Designing a minibinder against a DUF4298 domain-containing protein

The site on this DUF4298 domain-containing protein from Pseudomonadota poses a mixed chemical problem. Its helices expose aromatic rings and a methionine, bordered by acidic and other polar side chains. A binder has to cover the greasy surface while offering partners to the polar groups around it.

The target sequence is: MNITPEQAQRRIDEIQALYRRWLDLLPALEDAQAQWRQAADIMAELDRFYATEYMPYCNAVSDGLPVSLHTQGEYSVLSEDALFNAFGDHYRIAWQWLRLATAALDPDNRA

The starting binder, 88 residues long, is: MSKEELLKVFEENLVEEKKFIEELKEEVPEESKPYLEFILGFLDKYLEMARRSDDKRVIRRAFRLVERVVRKAAKKFGRKIEFGRRLR

The predicted pose of the binder on its target:
């Protein structure tokens, strides 16, 4: 096998660049995990509200409760879809994390 | 209708709606099955919310939301569902 200095240098530089890209990604990946833990706390509170309070608040607003449903561009939490979609998105992303983690740890998935 | 009559209609329709989702789950790609599993669990949540309530408006809203959710699932996969009894 003939490895020239030029071929070796090119391959080493290529690998070095990939390693730098990994090092740049690592803090962001760890931060995403921290944010995911924060999302779990938020979703737990939204779930408690939805299970026991959502319907009564919808009824109260329909009956003329004098509150503002103004938002900053997102749908109201009293809309038909906002919280349902949030729960669905959370479930979907949880499954995506599981699939990605399983793929990374399972040696058979590298074949 | 009484609360008991409303819940009976709800429960009867839910049997058919869950069967529809279960059948759909067997026909979709593996990547789509978690969405339908989420739907099935959420249908049970609406029934529980209805059962706990003494307010018939809550029961009627839960019933309508079940239909909305099932219709969204059907549309997502190009299928049509005809609901059974409707609440007036």
């Amino acid at each position: 096998m003939n490895i020239t200095p030029e071929q070796a240098q090119r391959r080493i530089d290529e690998i070095q660049a990939l390693y730098r890209r990994w090092l740049d990604l690592l803090p962001a990946l760890e931060d995403a995990q921290a944010q995911w833990r924060q999302a779990a706390d938020i979703m737990a509170e939204l779930d408690r509200f939805y299970a026991t309070e959502y319907m009564p608040y919808c009824n109260a607003v329909s009956d003329g409760l004098p509150v503002s449903l103004h938002t900053q561009g997102e749908y109201s939490v009293l809309s038909e879809d906002a919280l349902f979609n949030a729960f669905g998105d959370h479930y979907r992303i949880a499954w995506q994390w599981l699939r990605l983690a399983t793929a990374a740890l399972d040696p058979d998935n590298r074949a | 209708m009484s609360k008991e009559e409303l819940l009976k209609v709800f429960e009867e329709n839910l049997v058919e709606e869950k069967k529809f989702i279960e059948e759909l789950k067997e026909e979709v790609p593996e990547e789509s099955k978690p969405y339908l599993e989420f739907i099935l669990g959420f249908l049970d949540k609406y029934l529980e919310m209805a059962r706990r309530s003494d307010d018939k408006r809550v029961i009627r809203r839960a019933f309508r939301l079940v239909e909305r959710v099932v219709r969204k699932a059907a549309k997502k996969f190009g299928r049509k569902i005809e609901f059974g009894r409707r609440l007036r």

All structures and shifts in binding described here come from computation, and none has been checked by experiment.

The binder meets the site with its second and third helices. Helix 2 lies along the target's Tyr50, Phe84, Phe87, Tyr91 and Trp95, while helix 3 faces the target's Met55, Asn59, Asp63, Glu80 and Asp81. Every change is made in the binder, and each step starts from, and is compared with, the best design so far.

Step 1, Phe42Ile + Asp55His + Arg57His + Arg61Phe, is much less likely to bind, by the model, and is dropped. No reliable pose emerges, so the new contacts are unknown. The old Asp55 and Arg61 hydrogen-bond to target Asn59, and Arg57 forms a salt bridge with target Asp63. Replacing these together, along with the Phe42 ring on the aromatic patch, plausibly removes too much support.

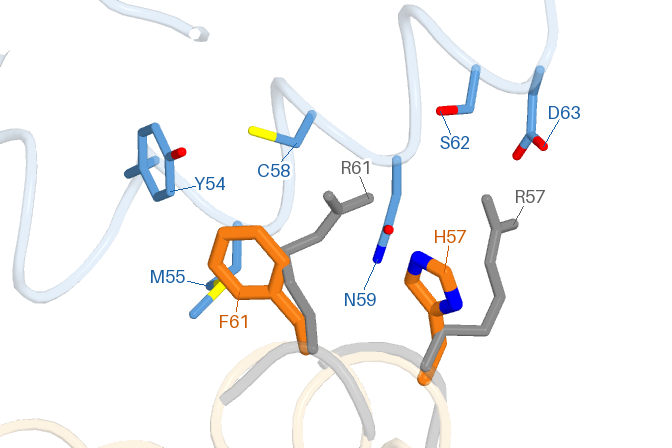
Arg57His and Arg61Phe are laid onto the earlier pose near target Met55, Asn59 and Asp63, with old side chains gray, new ones orange and target residues blue. In every panel, a dashed line is a polar contact in that particular model; the discussion ignores those that don't recur across predictions.

Step 2, Asp44Glu + Glu48Asn + Val69Ala, is predicted to bind more tightly and is carried forward. Positions 44 and 48 have no lasting contact with the target before or after. Ala69 in helix 3 rests on target Phe84 as valine did, so a methyl group is enough to reach that ring. Binder Ile39 loses its packing on Phe84 and binder Met49 its packing on target Met55, so the contacts leave the gain unexplained.

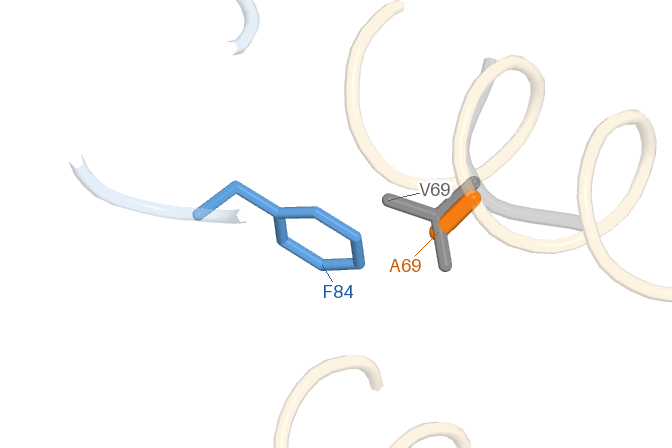
Val69Ala is shown beside target Phe84.

Step 3, Glu30Tyr + Pro34Ala + Tyr46Phe, is predicted to bind far more weakly and is set aside. Tyr30 finds no stable partner, and Ala34 still touches target Trp95. Phe46 packs against target Tyr50 and Phe84 but lacks the hydroxyl that hydrogen-bonded to Tyr50. That loss may contribute, as may the loss of the bond from binder Arg61 to target Asn59.

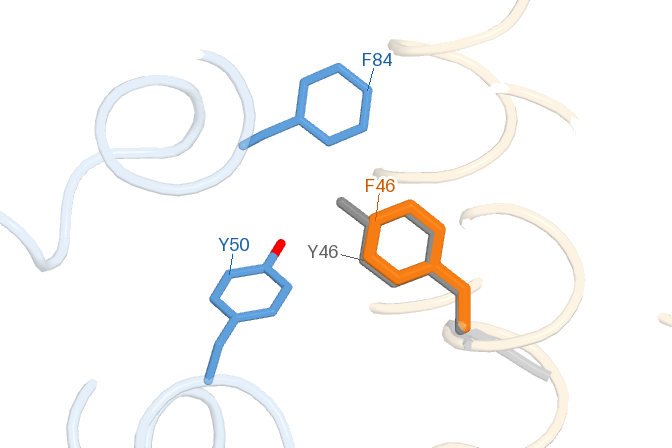
Tyr46Phe is shown with target Tyr50 and Phe84.

Step 4 tries Glu30Asn + Pro34Arg + Phe38Met, which the model finds much less likely to bind, so it is discarded. Asn30 stays clear of the target, and Arg34 keeps the contact with target Trp95. Phe38 in helix 2 spans target Phe84, Phe87, Gly88 and Tyr91, whereas methionine here reaches only Gly88 and Tyr91. Glycine leaves an opening in a helix surface, and a flat ring may fill it better than a flexible chain.

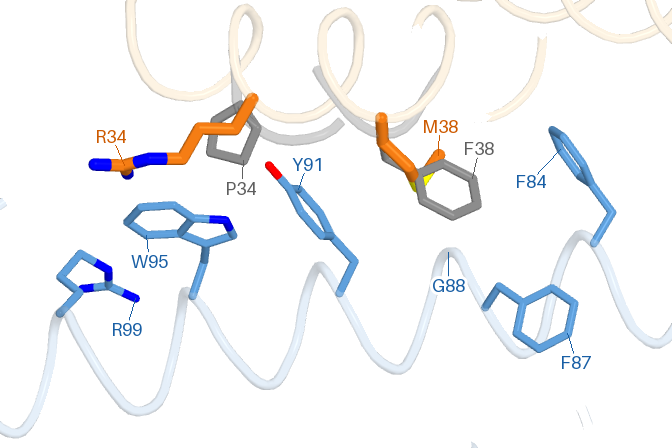
Phe38Met and Pro34Arg are shown near target Phe84, Phe87, Gly88, Tyr91 and Trp95.

Step 5, Asp55Glu + Val58Ser, is predicted to bind more tightly and becomes the best design so far. Glu55, in the loop before helix 3, only grazes target Asn59, to which aspartate hydrogen-bonded. Ser58 now makes such a bond while keeping the contact with target Met55, so a small hydroxyl side chain seems to suit this boundary between polar and greasy surface. Elsewhere, the binder's Glu31 backbone bonds to target Arg99, and its Lys45 and Met49 pack against target Tyr50 and Met55 respectively.

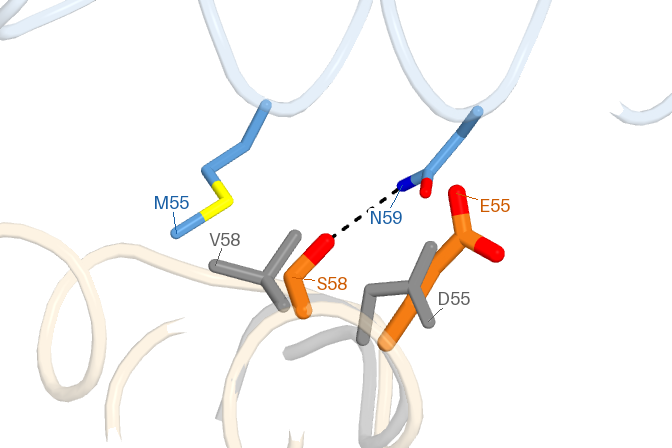
Val58Ser and Asp55Glu are shown with target Met55 and Asn59.

Step 6, Pro34Thr + Phe38Trp + Arg57Asn + Leu65Phe, gives much weaker predicted binding and is not kept. Thr34 and Trp38 retain their predecessors' partners, and Phe65 adds packing on target Tyr54 and Met55. Neutral Asn57, however, cannot form the salt bridge to target Asp63, and the backbone bond to target Arg99 disappears. Added bulk apparently does not make up for these losses.

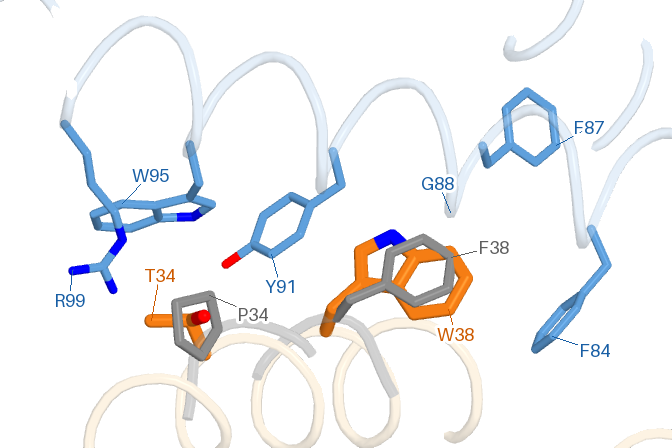
Phe38Trp and Pro34Thr are shown near target Phe84, Phe87, Tyr91 and Trp95.

Step 7, Phe42Tyr + Glu55Gly + Arg57His + Leu65Ala, is far less likely to bind, by the model, and is dropped. The pose is too uncertain to read. Possible costs include a hydroxyl brought into the aromatic patch, the loss of Arg57's charge beside target Asp63, and the shortening of Leu65, which lay against target Glu80.

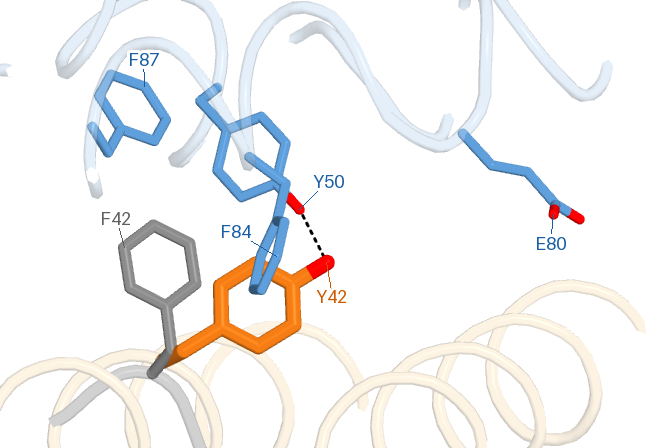
Phe42Tyr is shown with target Tyr50, Glu80, Phe84 and Phe87.

Step 8, Glu17Met + Ser32Asp + Phe42Met + Leu47Ile, is predicted to bind more tightly, and all four changes are carried forward. Only position 42 is in steady contact with the target. Met42 gives up target Tyr50 but keeps Phe84 and Phe87, and binder Lys72 gains packing on Phe84. A flexible, sulfur-bearing chain may settle well against these rings, although the other changes could act through the binder's own fold.

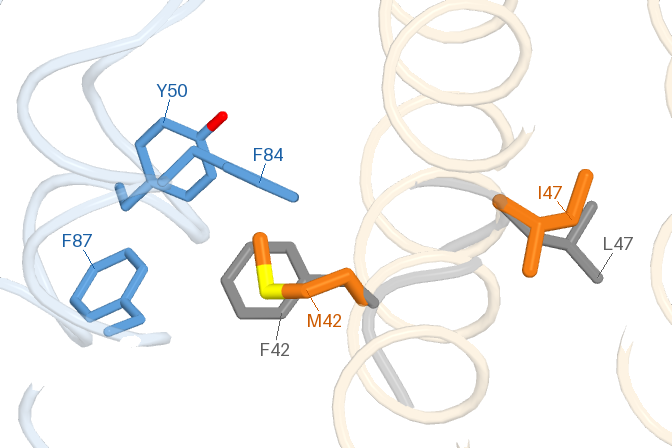
Phe42Met and Leu47Ile are shown with target Tyr50, Phe84 and Phe87.

Step 9, Lys56Pro + Val66Ala + Glu82Pro, leaves predicted binding about the same, so the best design so far stands. None of these helix 3 and loop positions engages the target with either side chain, which fits the lack of effect.

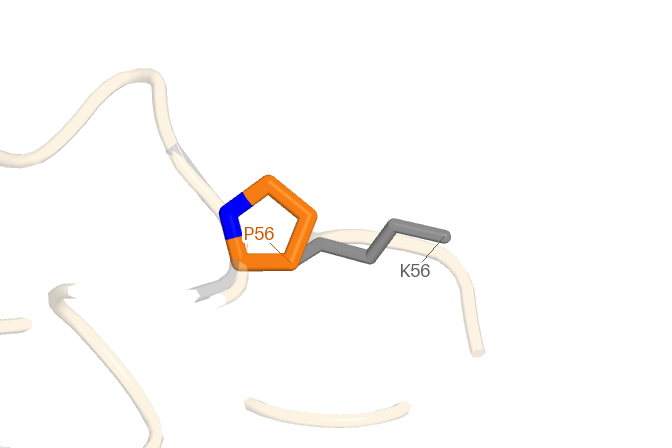
Lys56Pro is shown with no target residue near enough to draw.

Step 10, Glu31Arg + Phe38Val + Lys45Ile, is much less likely to bind, by the model, and is discarded. With no dependable pose, only the old contacts offer clues. Valine is probably too short to cover the surface under Phe38, isoleucine cannot replace the salt bridge from Lys45 to target Asp47, and Arg31 would put a positive charge near target Arg99.

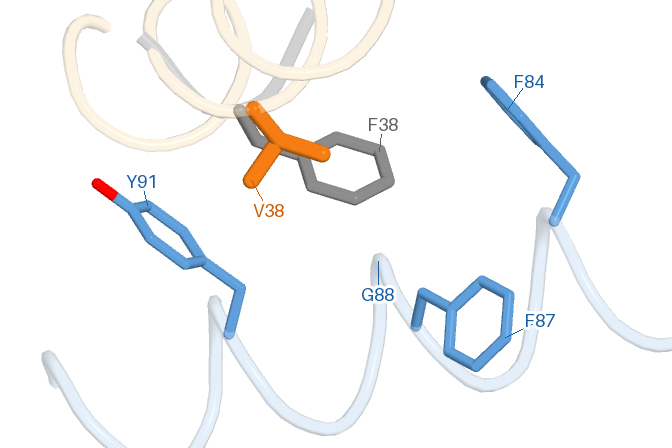
Phe38Val is laid onto the earlier pose beside target Phe84, Phe87, Gly88 and Tyr91.

Step 11, Lys56Pro + Val66Ala + Glu67Ala, makes no appreciable difference to predicted binding and is not adopted. Like positions 56 and 66, position 67 has no lasting target contact before or after.

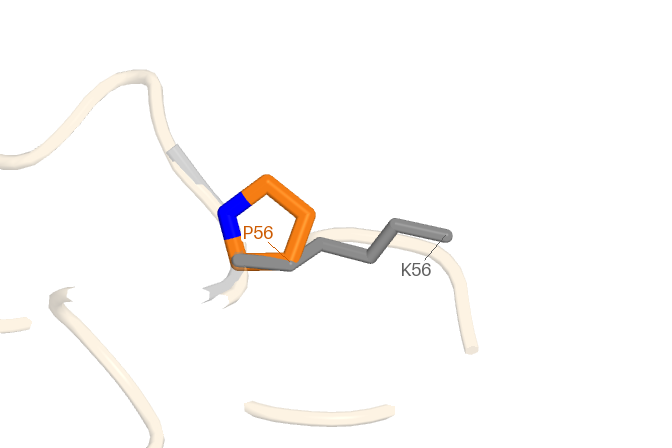
Lys56Pro appears without any target residue in drawing range.

Step 12, Met49Arg + Glu55Asp, is predicted to bind far more weakly and is set aside. Position 55 only brushes target Asn59 either way. Met49 in helix 2 covers target Tyr50, Ala51 and Met55, while arginine keeps only Met55, suggesting that a charged group fits this nonpolar spot poorly. Binder Arg57 also loses its hydrogen bond to Asn59, and a new salt bridge from binder Arg64 to target Glu80 does not rescue the design.

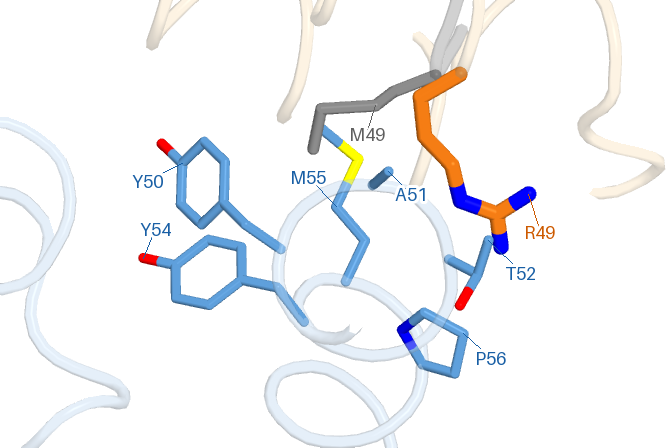
Met49Arg is shown near target Tyr50, Ala51 and Met55.

Step 13, Met42Phe + Lys56Glu + Ser58Met + Ala69Val, gives much weaker predicted binding and is dropped. Phe42 regains target Tyr50, Val69 stays on target Phe84, and Glu56 has no partner. Met58 packs on target Met55 and Pro56, but binder positions 57, 58 and 61 all lose their hydrogen bonds to target Asn59. A long side chain at 58 may disrupt this polar cluster.

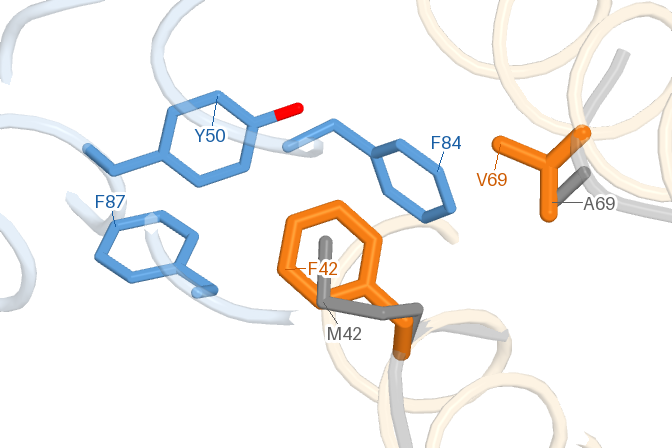
Met42Phe and Ala69Val are shown with target Tyr50, Phe84 and Phe87.

Step 14, Tyr46Arg + Ala62Met, is predicted to bind more weakly and is not kept. Arg46 still hydrogen-bonds to target Tyr50 but shifts its packing to Phe84. Met62 presses on target Met55, which alanine hardly reached, and may displace binder Met49, which loses that contact. Despite some new polar contacts, the links from binder Arg61 to target Asn59 and from binder Lys72 to target Asp81 are lost.

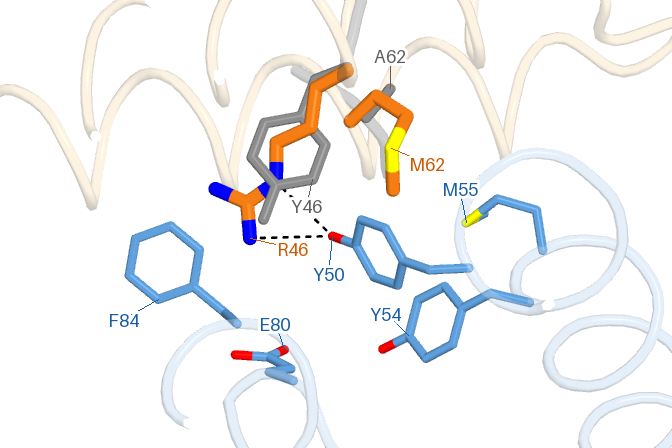
Tyr46Arg and Ala62Met are shown near target Tyr50, Met55 and Phe84.

Step 15, Met42Tyr + Tyr46Phe, is far less likely to bind, by the model, and is discarded. Tyr42 takes over the hydrogen bond to target Tyr50 but leaves target Phe87, while Phe46 packs on Tyr50 and target Met55. Binder Arg57 loses its bond to target Asn59. Supplying the hydroxyl from one helical turn away does not seem to be an equal trade.

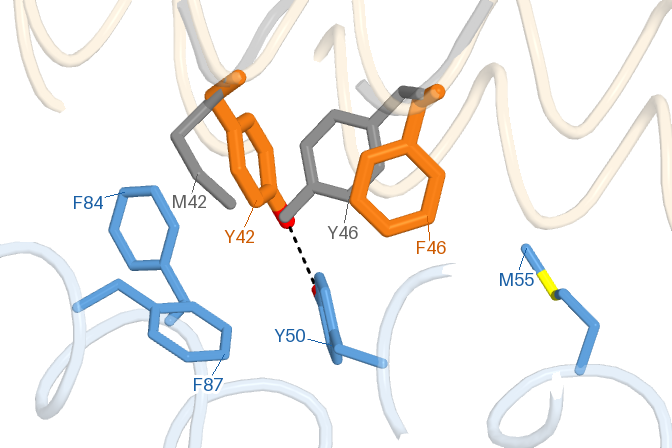
Met42Tyr and Tyr46Phe are shown with target Tyr50, Met55, Phe84 and Phe87.

Step 16, Phe38Met + Tyr46Trp + Arg57Pro + Ala62Val, is predicted to bind much more weakly and is dropped. Met38 misses target Phe87, and Pro57 gives up both Asn59 and Asp63 on the target. Trp46 keeps the bond to target Tyr50 but packs on Phe84 instead. Val62 reaches target Met55, and binder Met49 again loses it. Any of these losses could contribute.

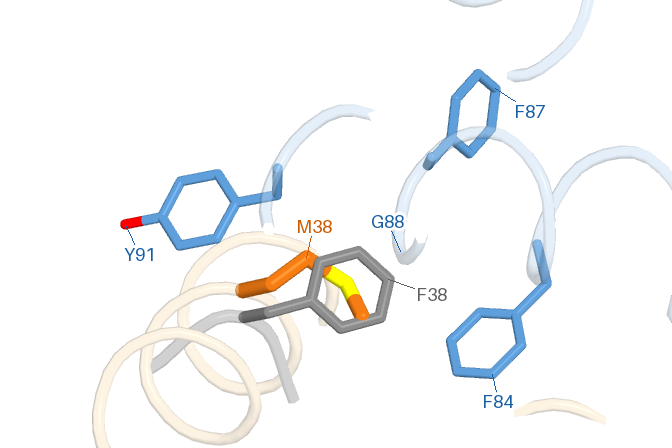
Phe38Met is shown with target Phe84, Phe87, Gly88 and Tyr91.

Step 17, Arg52Lys + Ser58Thr + Arg85Phe + Arg88Ser, is about as likely to bind as before, by the model, so nothing is carried forward. Position 52 loses only a glancing contact with target Thr52, and loop positions 85 and 88 have no steady partners. Thr58 preserves serine's contacts with target Met55 and Asn59, consistent with either small alcohol serving here, even though binder Arg57 loses its bond to Asn59.

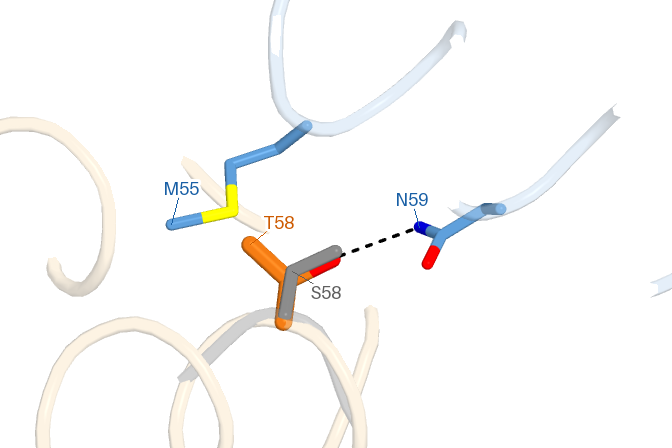
Ser58Thr is shown with target Met55 and Asn59.

Step 18, Glu30Arg + Ser58His, gives far weaker predicted binding and is set aside. Position 30 only skims target Arg99 either way, though it now carries a like charge. His58 keeps the bond to target Asn59 and, like Met58 earlier, extends to target Pro56. Binder Arg57 loses its own bond to Asn59, and binder Leu65 leaves target Glu80. Size may therefore matter at 58 as well as hydrogen bonding.

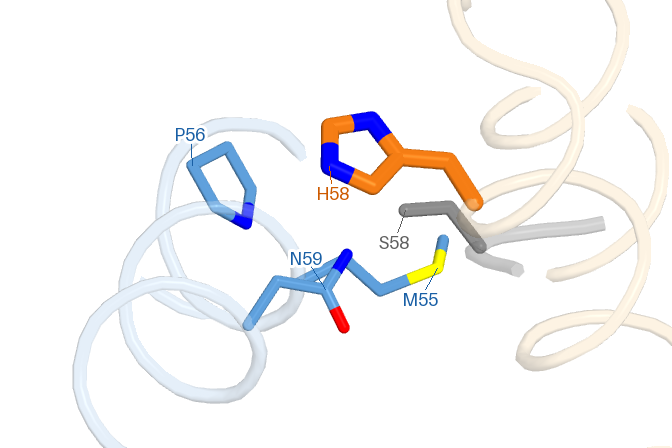
Ser58His is shown near target Met55, Pro56 and Asn59.

Step 19, Phe38Trp + Lys45Arg + Tyr46Leu + Arg57Lys, is predicted to bind much more weakly and is dropped. Trp38 keeps its partners, and Arg45 and Lys57 preserve the salt bridges to target Asp47 and Asp63. Yet Arg45 no longer packs on target Tyr50, Leu46 scarcely reaches that ring, and Lys57 leaves target Asn59. Matching the charges appears insufficient when the nearby packing and hydrogen bonds go.

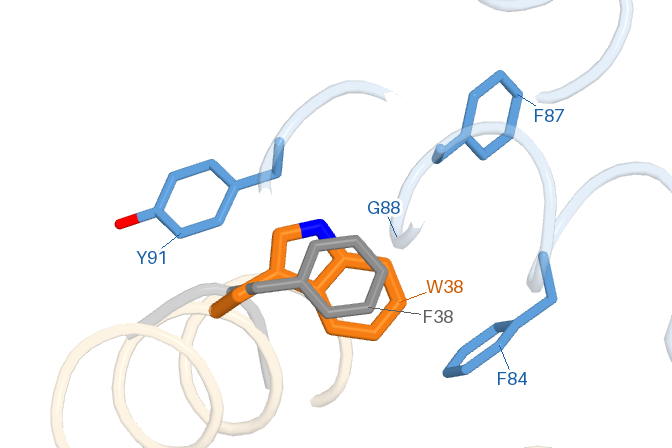
Phe38Trp is shown with target Phe84, Phe87, Gly88 and Tyr91.

The best design overall comes from step 8 and carries Glu17Met + Ser32Asp + Phe42Met + Asp44Glu + Leu47Ile + Glu48Asn + Asp55Glu + Val58Ser + Val69Ala. It is predicted to bind far more tightly than the starting binder, and its interface is modelled with confidence.

Its sequence is: MSKEELLKVFEENLVEMKKFIEELKEEVPEEDKPYLEFILGMLEKYINMARRSDEKRSIRRAFRLVERAVRKAAKKFGRKIEFGRRLR

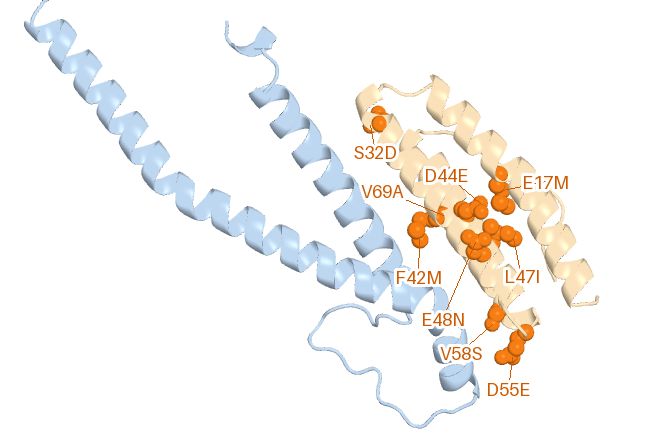
The final complex shows the target in pale blue and the binder in pale orange, with side chains that differ from the start as orange spheres.

Since every step combines changes, the preferences at single positions remain inferences. Along helix 2, the predictions favor Pro34 on target Trp95, Phe38 over Gly88 and its aromatic neighbors, and Met42 against Phe84 and Phe87. They favor Tyr46 both packing on and hydrogen-bonding to target Tyr50, with nonpolar Met49 covering Tyr50, Ala51 and Met55. On helix 3, a small Ala69 suffices against target Phe84.

Around this core, the predictions favor serine or threonine at 58, joined by Arg57 and Arg61 at target Asn59. Positive side chains meet the target's acids: Lys45 with Asp47, Arg57 with Asp63, Arg68 with Glu80 and Asp81, and Lys72 with Asp81. The predictions argue against designs that replace Phe38, Tyr46 or Arg57, put a charge at 49, or add bulk at 58 or 62, even when new contacts appear in return.